Redesigning a minibinder against a putative pterin-4-alpha-carbinolamine dehydratase, one step at a time

The target is a putative pterin-4-alpha-carbinolamine dehydratase from a Chitinivibrionales bacterium, and the sequence used here may be one domain of it. The binder is a 91-residue minibinder. Every structure here is a computed model, and every effect on binding is read from a computed interface score; nothing has been measured in the laboratory.

Target sequence: MSLAEKKCKPCEAGTPPLDEQQENELIEQLKGWHLNRQGKHKISKTFEFPGFLDAVRFVVELGHVAEAEGHHPDIHVYYNKVVVDLWTHKIGGLSENDFVMAAKADQINLAAARP
Starting binder sequence: GEEEEEEEELRRRKRIFKFFLKIRKALKEAKENGEKEARIRLSDDGFIEFPLAPPPGMSPEEYEKEMEKDFEEFEEELEEEFEEFFEELES

Computed backbone of the complex, before any changes:
């Protein structure tokens, strides 16, 4: 089962963040995501679109998926560019949910690119 | 079946339309209040942020005109998609 096919799971209080080996294994399943370990660990990707309307469509769909999964990114929209930041606030770092959501964001972007 | 796929697409289009209106409202309010950004909260965590400052290489006046034009075009496009979908369901 690919990351994009998984569902986000409720994060239990006291669950430790992923360690670096786990982060490395998960980030290898993604393409174009940057893993930032300065401070709280997070992953980020910039999505670029032909225009503002394409960016808005992406953001709306990602927001819907995030609501359905119960796991929400921080999204910054710079006209035709969208920066998606993912981390798990409750644990102060990365969980598998962050990587699941990253994979789903990539799936939304690929569907939008088809015609 | 095919009816289930059409119903899901209608729900998706309605969701997109409602969220688009929310974005447009947030941007108008941020501009009227002299704020630097519009922010839409996704839940207790997570957000969508739209800086009101133009991207590099675009003047503030160009940015405002392009944004207003884009929103008007997007709204019209969504209304056409919404009407077309209902017509397909009725036929």
């Amino acid at each position: 089962m690919s990351l994009a096919e998984k569902k986000c799971k409720p994060c239990e209080a006291g669950t430790p963040p992923l360690d670096e080996q786990q982060e490395n294994e998960l980030i290898e399943q993604l393409k174009g995501w940057h893993l930032n370990r300065q401070g709280k660990h997070k992953i980020s990707k910039t999505f670029e679109f032909p225009g503002f309307l394409d960016a808005v469509r992406f953001v709306v769909e990602l927001g819907h998926v995030a609501e359905a999964e119960g796991h929400h990114p921080d999204i910054h929209v710079y006209y035709n560019k969208v920066v998606v930041d993912l981390w798990t606030h409750k644990i102060g770092g990365l969980s598998e949910n962050d990587f699941v959501m990253a994979a789903k964001a990539d799936q939304i972007n690929l569907a939008a690119a088809r015609p | 079946g095919e009816e289930e796929e059409e119903e899901e697409e209608l729900r998706r289009r309605k969701r997109i339309f409602k969220f688009f209106l929310k974005i447009r409202k947030a941007l108008k309010e941020a501009k009227e209040n002299g704020e630097k950004e519009a922010r839409i909260r996704l839940s207790d965590d997570g957000f969508i942020e739209f800086p009101l400052a133009p991207p590099p290489g675009m003047s503030p006046e160009e940015y405002e005109k392009e944004m207003e034009k884009d929103f008007e075009e997007f709204e019209e496009e969504l209304e056409e998609e919404f009407e077309e979908f209902f017509e397909e369901l009725e036929s």

The target offers two kinds of surface. One is helical, with greasy residues such as Phe52, Leu53, Val56, Val59 and Val60 next to charged or polar ones such as Arg57, Glu61, His64 and Glu67. The other is the edge of a strand running from Asp74 to Tyr78, flanked by loop residues His72, Pro73 and Tyr79. In the starting model, the binder's helix 1 lies along Val60, Glu61 and His64. Its strand 2 pairs with the target strand through backbone hydrogen bonds, and its helix 2 covers Phe52, Leu53 and Arg57. Each step below is compared with the best design so far, which changes only when a step beats it.

Step one combines two mutations, R12T in helix 1 and D45Q in the loop before strand 2. Together they are predicted to leave binding about the same, so the starting design stays the one to beat. Arg12 forms a salt bridge with the target's Glu61, and the shorter, uncharged Thr12 has no steady contact. Gln45 still packs on the target's His89, as Asp45 does. The lost salt bridge may matter little, though a paired change cannot show this cleanly.

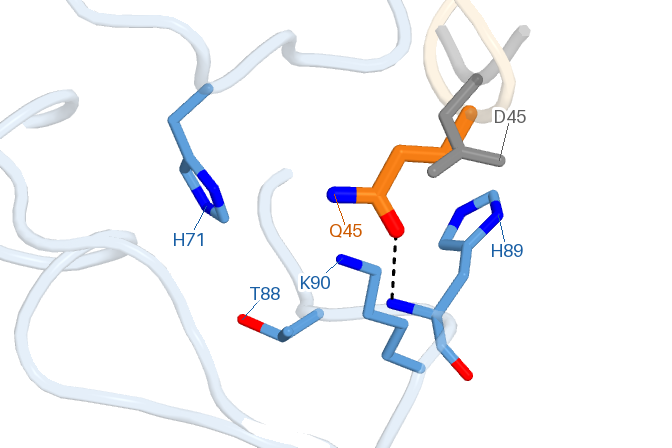
D45Q beside the target's His71, Thr88, His89 and Lys90, with the old side chain in gray, the new one in orange and the target in blue. Dashes in these pictures mark polar contacts in a single prediction; the text counts only contacts that most of the models share.

Step two is F74Q, in the middle of helix 2. The variant is predicted to bind about as well as before, and it is not carried forward. Phe74 packs on the target's Leu53, Val56 and Arg57, while Gln74 keeps only Leu53. Elsewhere, the binder's Ile16 picks up Arg57, which perhaps offsets part of the loss.

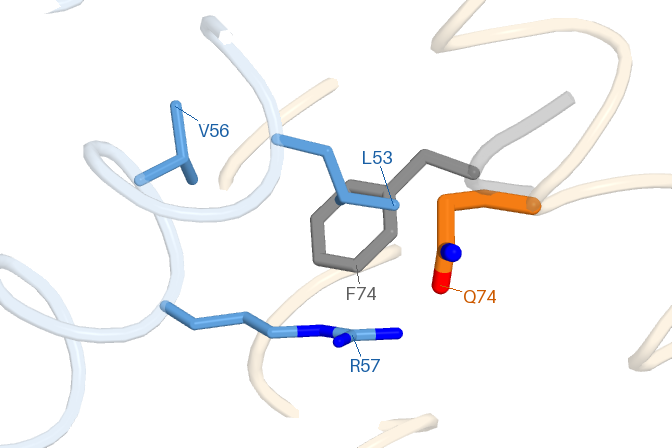
F74Q beside the target's Leu53, Val56 and Arg57.

Step three pairs E66L with D70I, both on helix 2. Predicted binding hardly moves, and the best design so far is kept. Glu66 has no steady contact, whereas Leu66 packs on the target's Tyr79. Ile70 holds Phe52 but gives up Leu53. The binder's Tyr63 and Met67 lose their contacts with Tyr79 and Phe52, and Arg12 loses its salt bridge. The new greasy contact seems to be paid for by losses nearby.

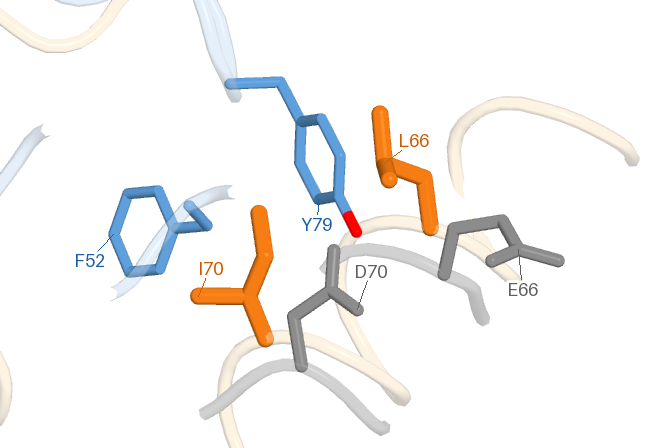
D70I and E66L near the target's Phe52 and Tyr79, with the old binder laid onto the new pose.

Step four is E49Y, on strand 2. It is predicted to make no real difference, so Glu49 remains. Glu49 pairs through its backbone with the target's Ile75 and Val77, and also hydrogen-bonds to His76. Tyr49 keeps the backbone pairing and packs on His76 instead. Next to it, Phe47 loses its pairing with Pro73 and its packing on Asp74 and His76, but its backbone gains a hydrogen bond to Asp74. An aromatic ring can plausibly stand in for the carboxylate beside a histidine.

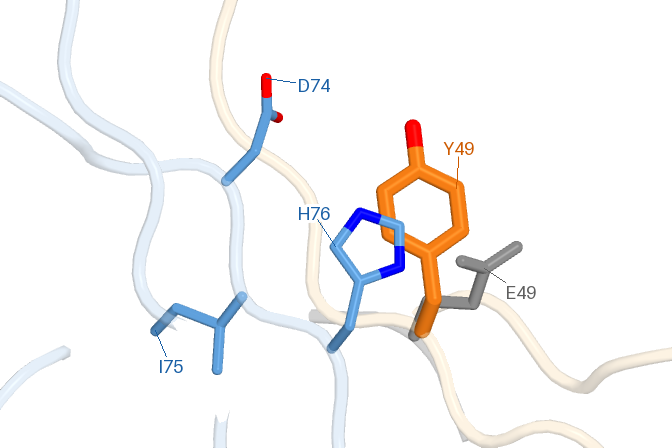
E49Y beside the target's Asp74, Ile75 and His76.

Step five returns to position 66 with a single mutation, E66F. Again the predicted binding is about the same, and the mutation is not adopted. Phe66 packs on the target's Tyr79, where Glu66 makes no steady contact. The binder's Phe20 also gains Val60, while Asp70 loses Leu53. An aromatic side chain fits against Tyr79, but the contacts do not show why this brings no gain.

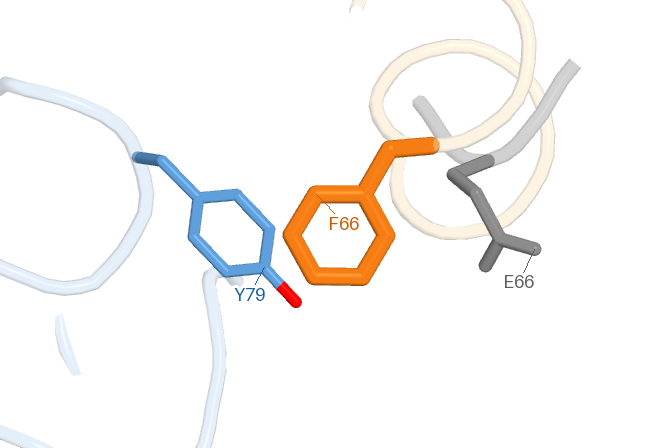
E66F beside the target's Tyr79.

Step six joins S43D, in the loop before strand 2, to F74L on helix 2. The pair is predicted to bind about equally well, and the best design so far does not change. Asp43 still packs on the target's His72 but loses the hydrogen bond that Ser43 makes to it. Leu74 touches the same three residues as Phe74: Leu53, Val56 and Arg57. Leucine is also greasy, which probably explains why it can replace phenylalanine there.

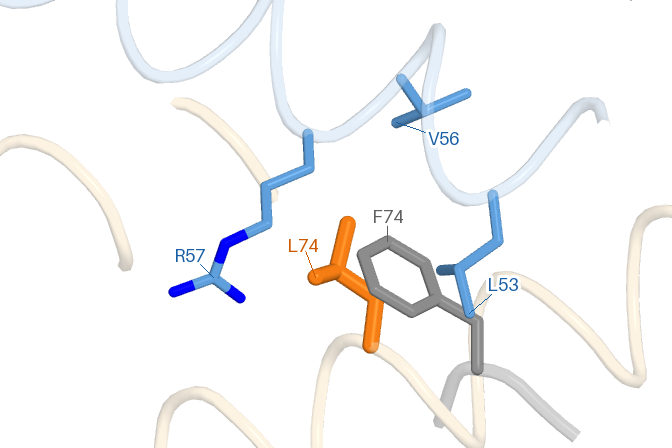
F74L beside the target's Leu53, Val56 and Arg57.

Step seven adds a hydroxyl group at two places, with F47Y on strand 2 and F71Y on helix 2. The double mutant is predicted to be neither clearly better nor clearly worse, and it is set aside. Tyr47 keeps everything Phe47 has: backbone pairing with the target's Pro73 and Ile75, and packing on Asp74 and His76. Tyr71 loses the packing on Phe52. The polar hydroxyl may suit that greasy spot less well, yet the overall prediction does not suffer.

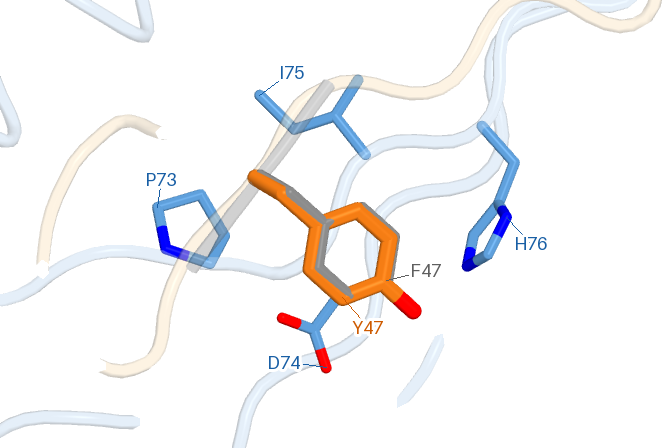
F47Y beside the target's Pro73, Asp74, Ile75 and His76.

Step eight combines F19K on helix 1 with I48L on strand 2. This variant is predicted to bind more weakly, so neither mutation is kept. Phe19 packs on the target's Val60, while Lys19 makes only slight contact with Val60, Gly63 and His64. Leu48 still packs on Val59 and Ile75, as Ile48 does. Arg12's salt bridge, Arg15's packing on His64 and Leu42's packing on His72 also disappear. A charged lysine is a poor match for Val60 and is the likelier culprit, but the pair was not separated.

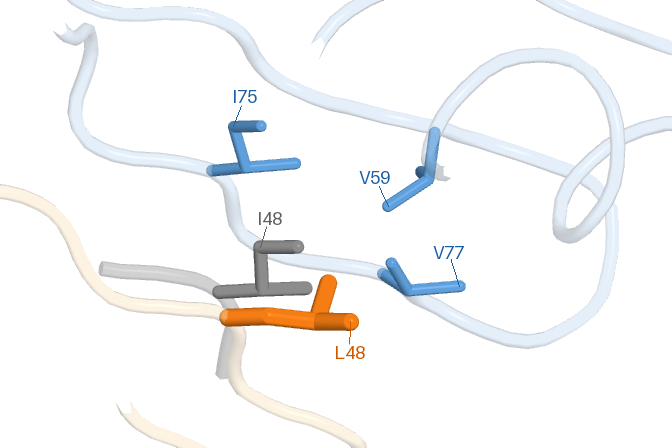
I48L beside the target's Val59, Ile75 and Val77.

Step nine tries F47Y again, this time with D45N in the neighboring loop. Predicted binding stays about level, and the best design so far stands. Asn45 gains hydrogen bonds from its side chain to the backbone of the target's His72, Trp87 and His89. Its own backbone bonds to His89 as well, and it still packs there. Tyr47 again keeps all of Phe47's contacts. These added hydrogen bonds bring no predicted gain, and the contacts do not say why.

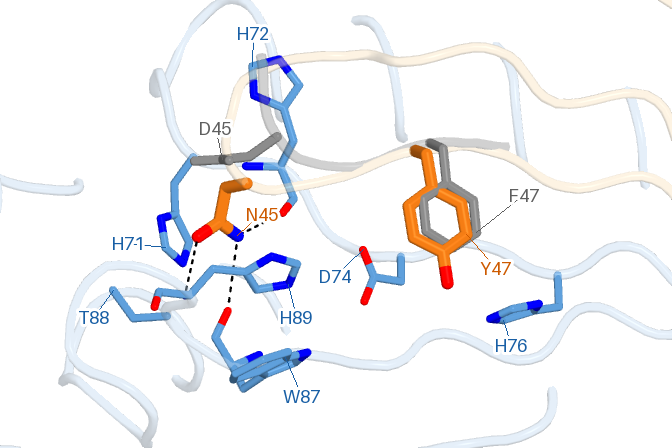
F47Y and D45N among the target's His71, His72, Asp74, His76, Trp87, Thr88 and His89.

Step ten is E49N, on strand 2. It is predicted to change binding little, and Glu49 is retained. Asn49 preserves the backbone pairing with the target's Ile75 and Val77 and the hydrogen bond to His76, and it packs on His76 too. Asp70, over on helix 2, loses Leu53. Asparagine is polar like glutamate, so a near-neutral result is reasonable.

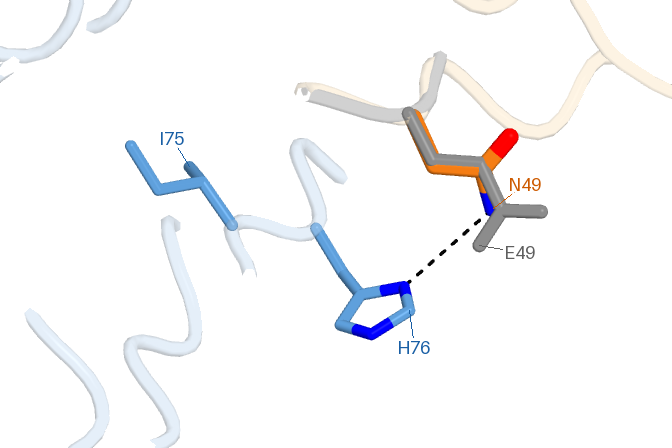
E49N beside the target's Ile75 and His76.

Step eleven is G46Q, where the loop meets strand 2. The mutation is predicted to impair binding, and Gly46 stays. Gly46 only brushes the target's His72, Pro73 and Asp74, while Gln46 packs on His72. Its neighbors pay for this: Asp45 loses His89, and Phe47 loses both its backbone pairing with Pro73 and its packing on Asp74. Glycine has no side chain, so the likely problem is the added bulk in a tight place.

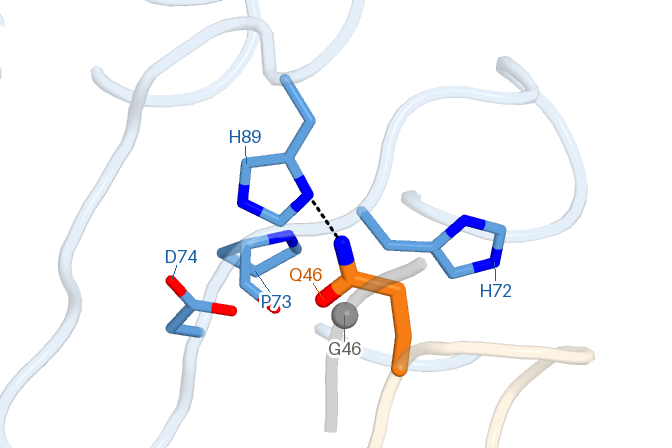
G46Q beside the target's His72, Pro73, Asp74 and His89.

Step twelve is I48D, in the middle of strand 2. Binding is predicted to be far weaker, and the mutation is rejected. Ile48 packs on the target's Val59 and Ile75. With Asp48, the model no longer gives a placement of the binder that can be trusted, so there are no new contacts to read. A negative charge facing two greasy side chains is the probable cause.

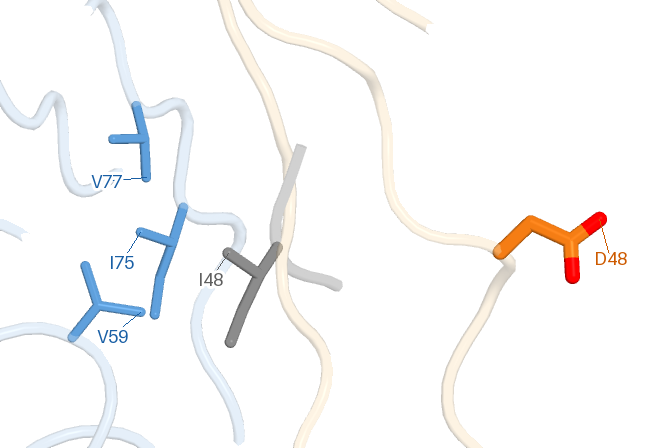
I48D near the target's Val59, Ile75 and Val77, with the variant laid onto the earlier design's pose.

Step thirteen pairs I23T on helix 1 with F71P on helix 2. Together they are predicted to bind more weakly, and the best design so far is unchanged. Ile23 only grazes the target's Val56 and Val60, and Thr23 only grazes Phe52. Pro71 loses Phe71's packing on Phe52, although Ile16, Phe19 and Glu66 gain contacts elsewhere. Proline tends to disrupt helices, which may be the main harm, but the two mutations cannot be told apart here.

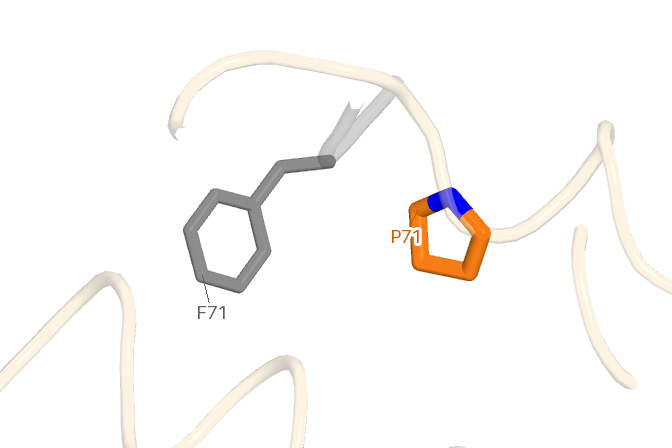
F71P, with the old binder laid onto the new pose and no target residue close enough to be drawn.

Step fourteen is F71L, at that same helix 2 position. It is predicted to improve binding by a large margin, and it becomes the best design so far. Leu71 packs on the target's Phe52, just as Phe71 does. The additions are on helix 1, where Arg15 reaches Glu67, Ile16 reaches Glu61 and Phe19 reaches His64. The smaller leucine may let the helices settle closer to the target, though the contacts alone do not account for so large a gain.

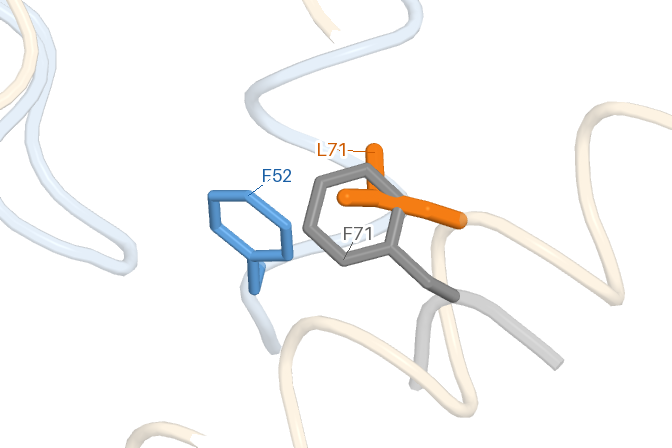
F71L beside the target's Phe52.

Step fifteen builds on Leu71 with two helix 1 mutations, R15Y and F19L. The pair is predicted to bind more tightly still, and both mutations are carried forward. In the previous model Arg15 packs on the target's His64, Glu67 and Ala68; Tyr15 packs on Gly63, His64 and Glu67. Phe19 touches Val60, Gly63, His64 and Glu67, while Leu19 keeps only Val60. Tyr15's aromatic ring may suit His64, but the shorter contact list does not explain the gain, and credit cannot be divided between the two.

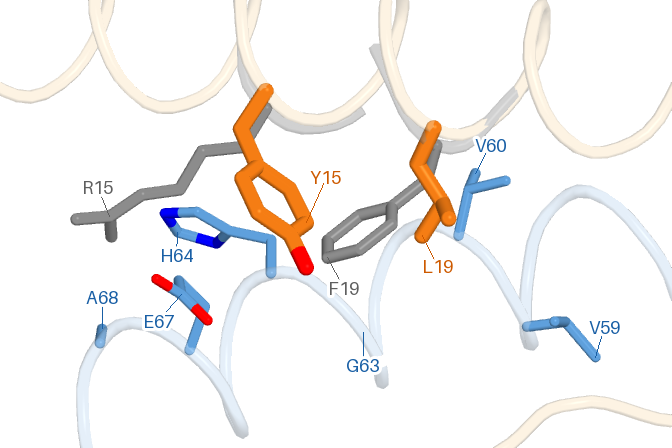
R15Y and F19L among the target's Val59, Val60, Gly63, His64, Glu67 and Ala68.

Step sixteen is I23M, further along helix 1. Predicted binding is about the same, so Ile23 stays. Ile23 barely reaches the target's Val59 and Val60, whereas the longer Met23 packs on both, and Phe20 gains Val56. More greasy contact at this edge apparently adds little.

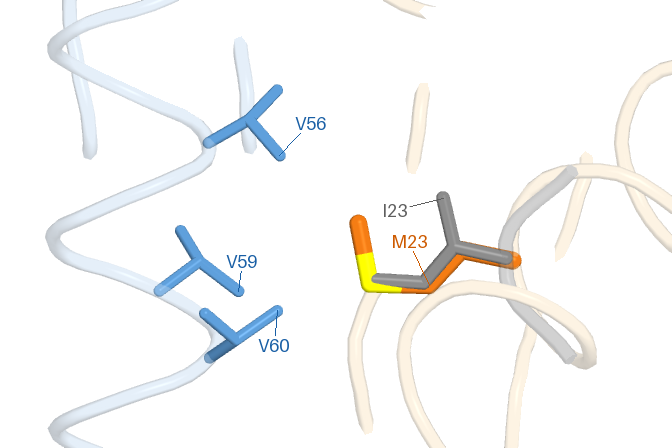
I23M beside the target's Val56, Val59 and Val60.

Step seventeen is F50E, on strand 2. The result is predicted to be far weaker binding, and the mutation is dropped. Phe50 packs on the target's Phe52 and Val77. With Glu50, the model again offers no dependable placement, so its contacts cannot be described. Putting a charge where a greasy ring sits between greasy partners is the likely reason.

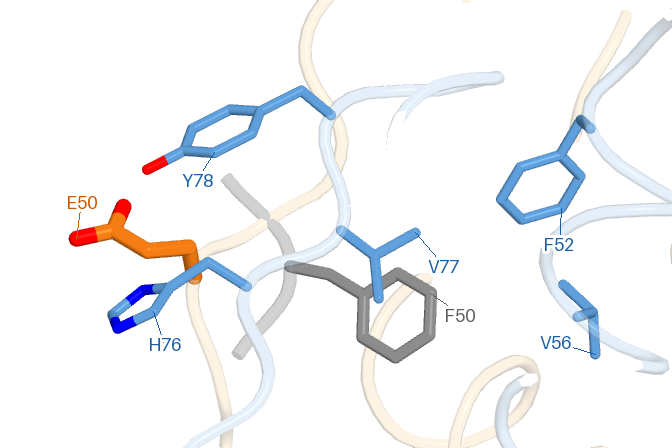
F50E near the target's Phe52, Val56, His76, Val77 and Tyr78, with the variant laid onto the earlier design's pose.

The best design overall is therefore the one from step fifteen, which carries F71L, R15Y and F19L and is predicted to bind far better than the start.

Final binder sequence: GEEEEEEEELRRRKYIFKLFLKIRKALKEAKENGEKEARIRLSDDGFIEFPLAPPPGMSPEEYEKEMEKDLEEFEEELEEEFEEFFEELES

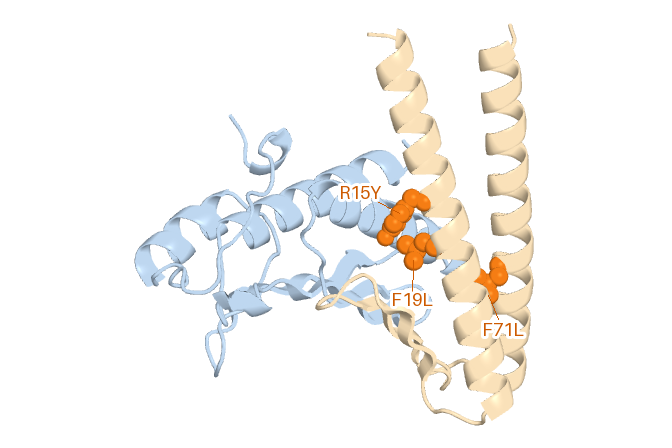
The whole final complex, with the target in pale blue, the binder in pale orange and the side chains that differ from the start as orange spheres.

What does this target want from a binder? The predictions favor a strand that pairs with the target's Ile75 and Val77 through its backbone, with greasy side chains at positions 48 and 50 to meet Val59, Ile75, Phe52 and Val77. An acid at either position is the clearest thing to avoid. Position 46 is best left as glycine. Positions 47 and 49 are more forgiving: tyrosine is tolerated at both, and asparagine at 49, while the backbone pairing with Ile75 persists.

On helix 2, the predictions favor leucine at position 71 against Phe52. Tyrosine there brought no gain, and proline came with a loss, though each was tested alongside another mutation. Position 74 lies against Leu53, Val56 and Arg57 and tolerates glutamine, and probably leucine. Filling position 66 to reach Tyr79 does not help by itself.

On helix 1, tyrosine at 15 and leucine at 19 are favored as a pair, facing His64 and Val60. Lysine at 19 looks unwise, with the doubt that it was tested only together with I48L. The broader lesson is that adding contacts does not reliably improve the prediction, while placing a charge in the greasy center of the strand is predicted to cost a great deal.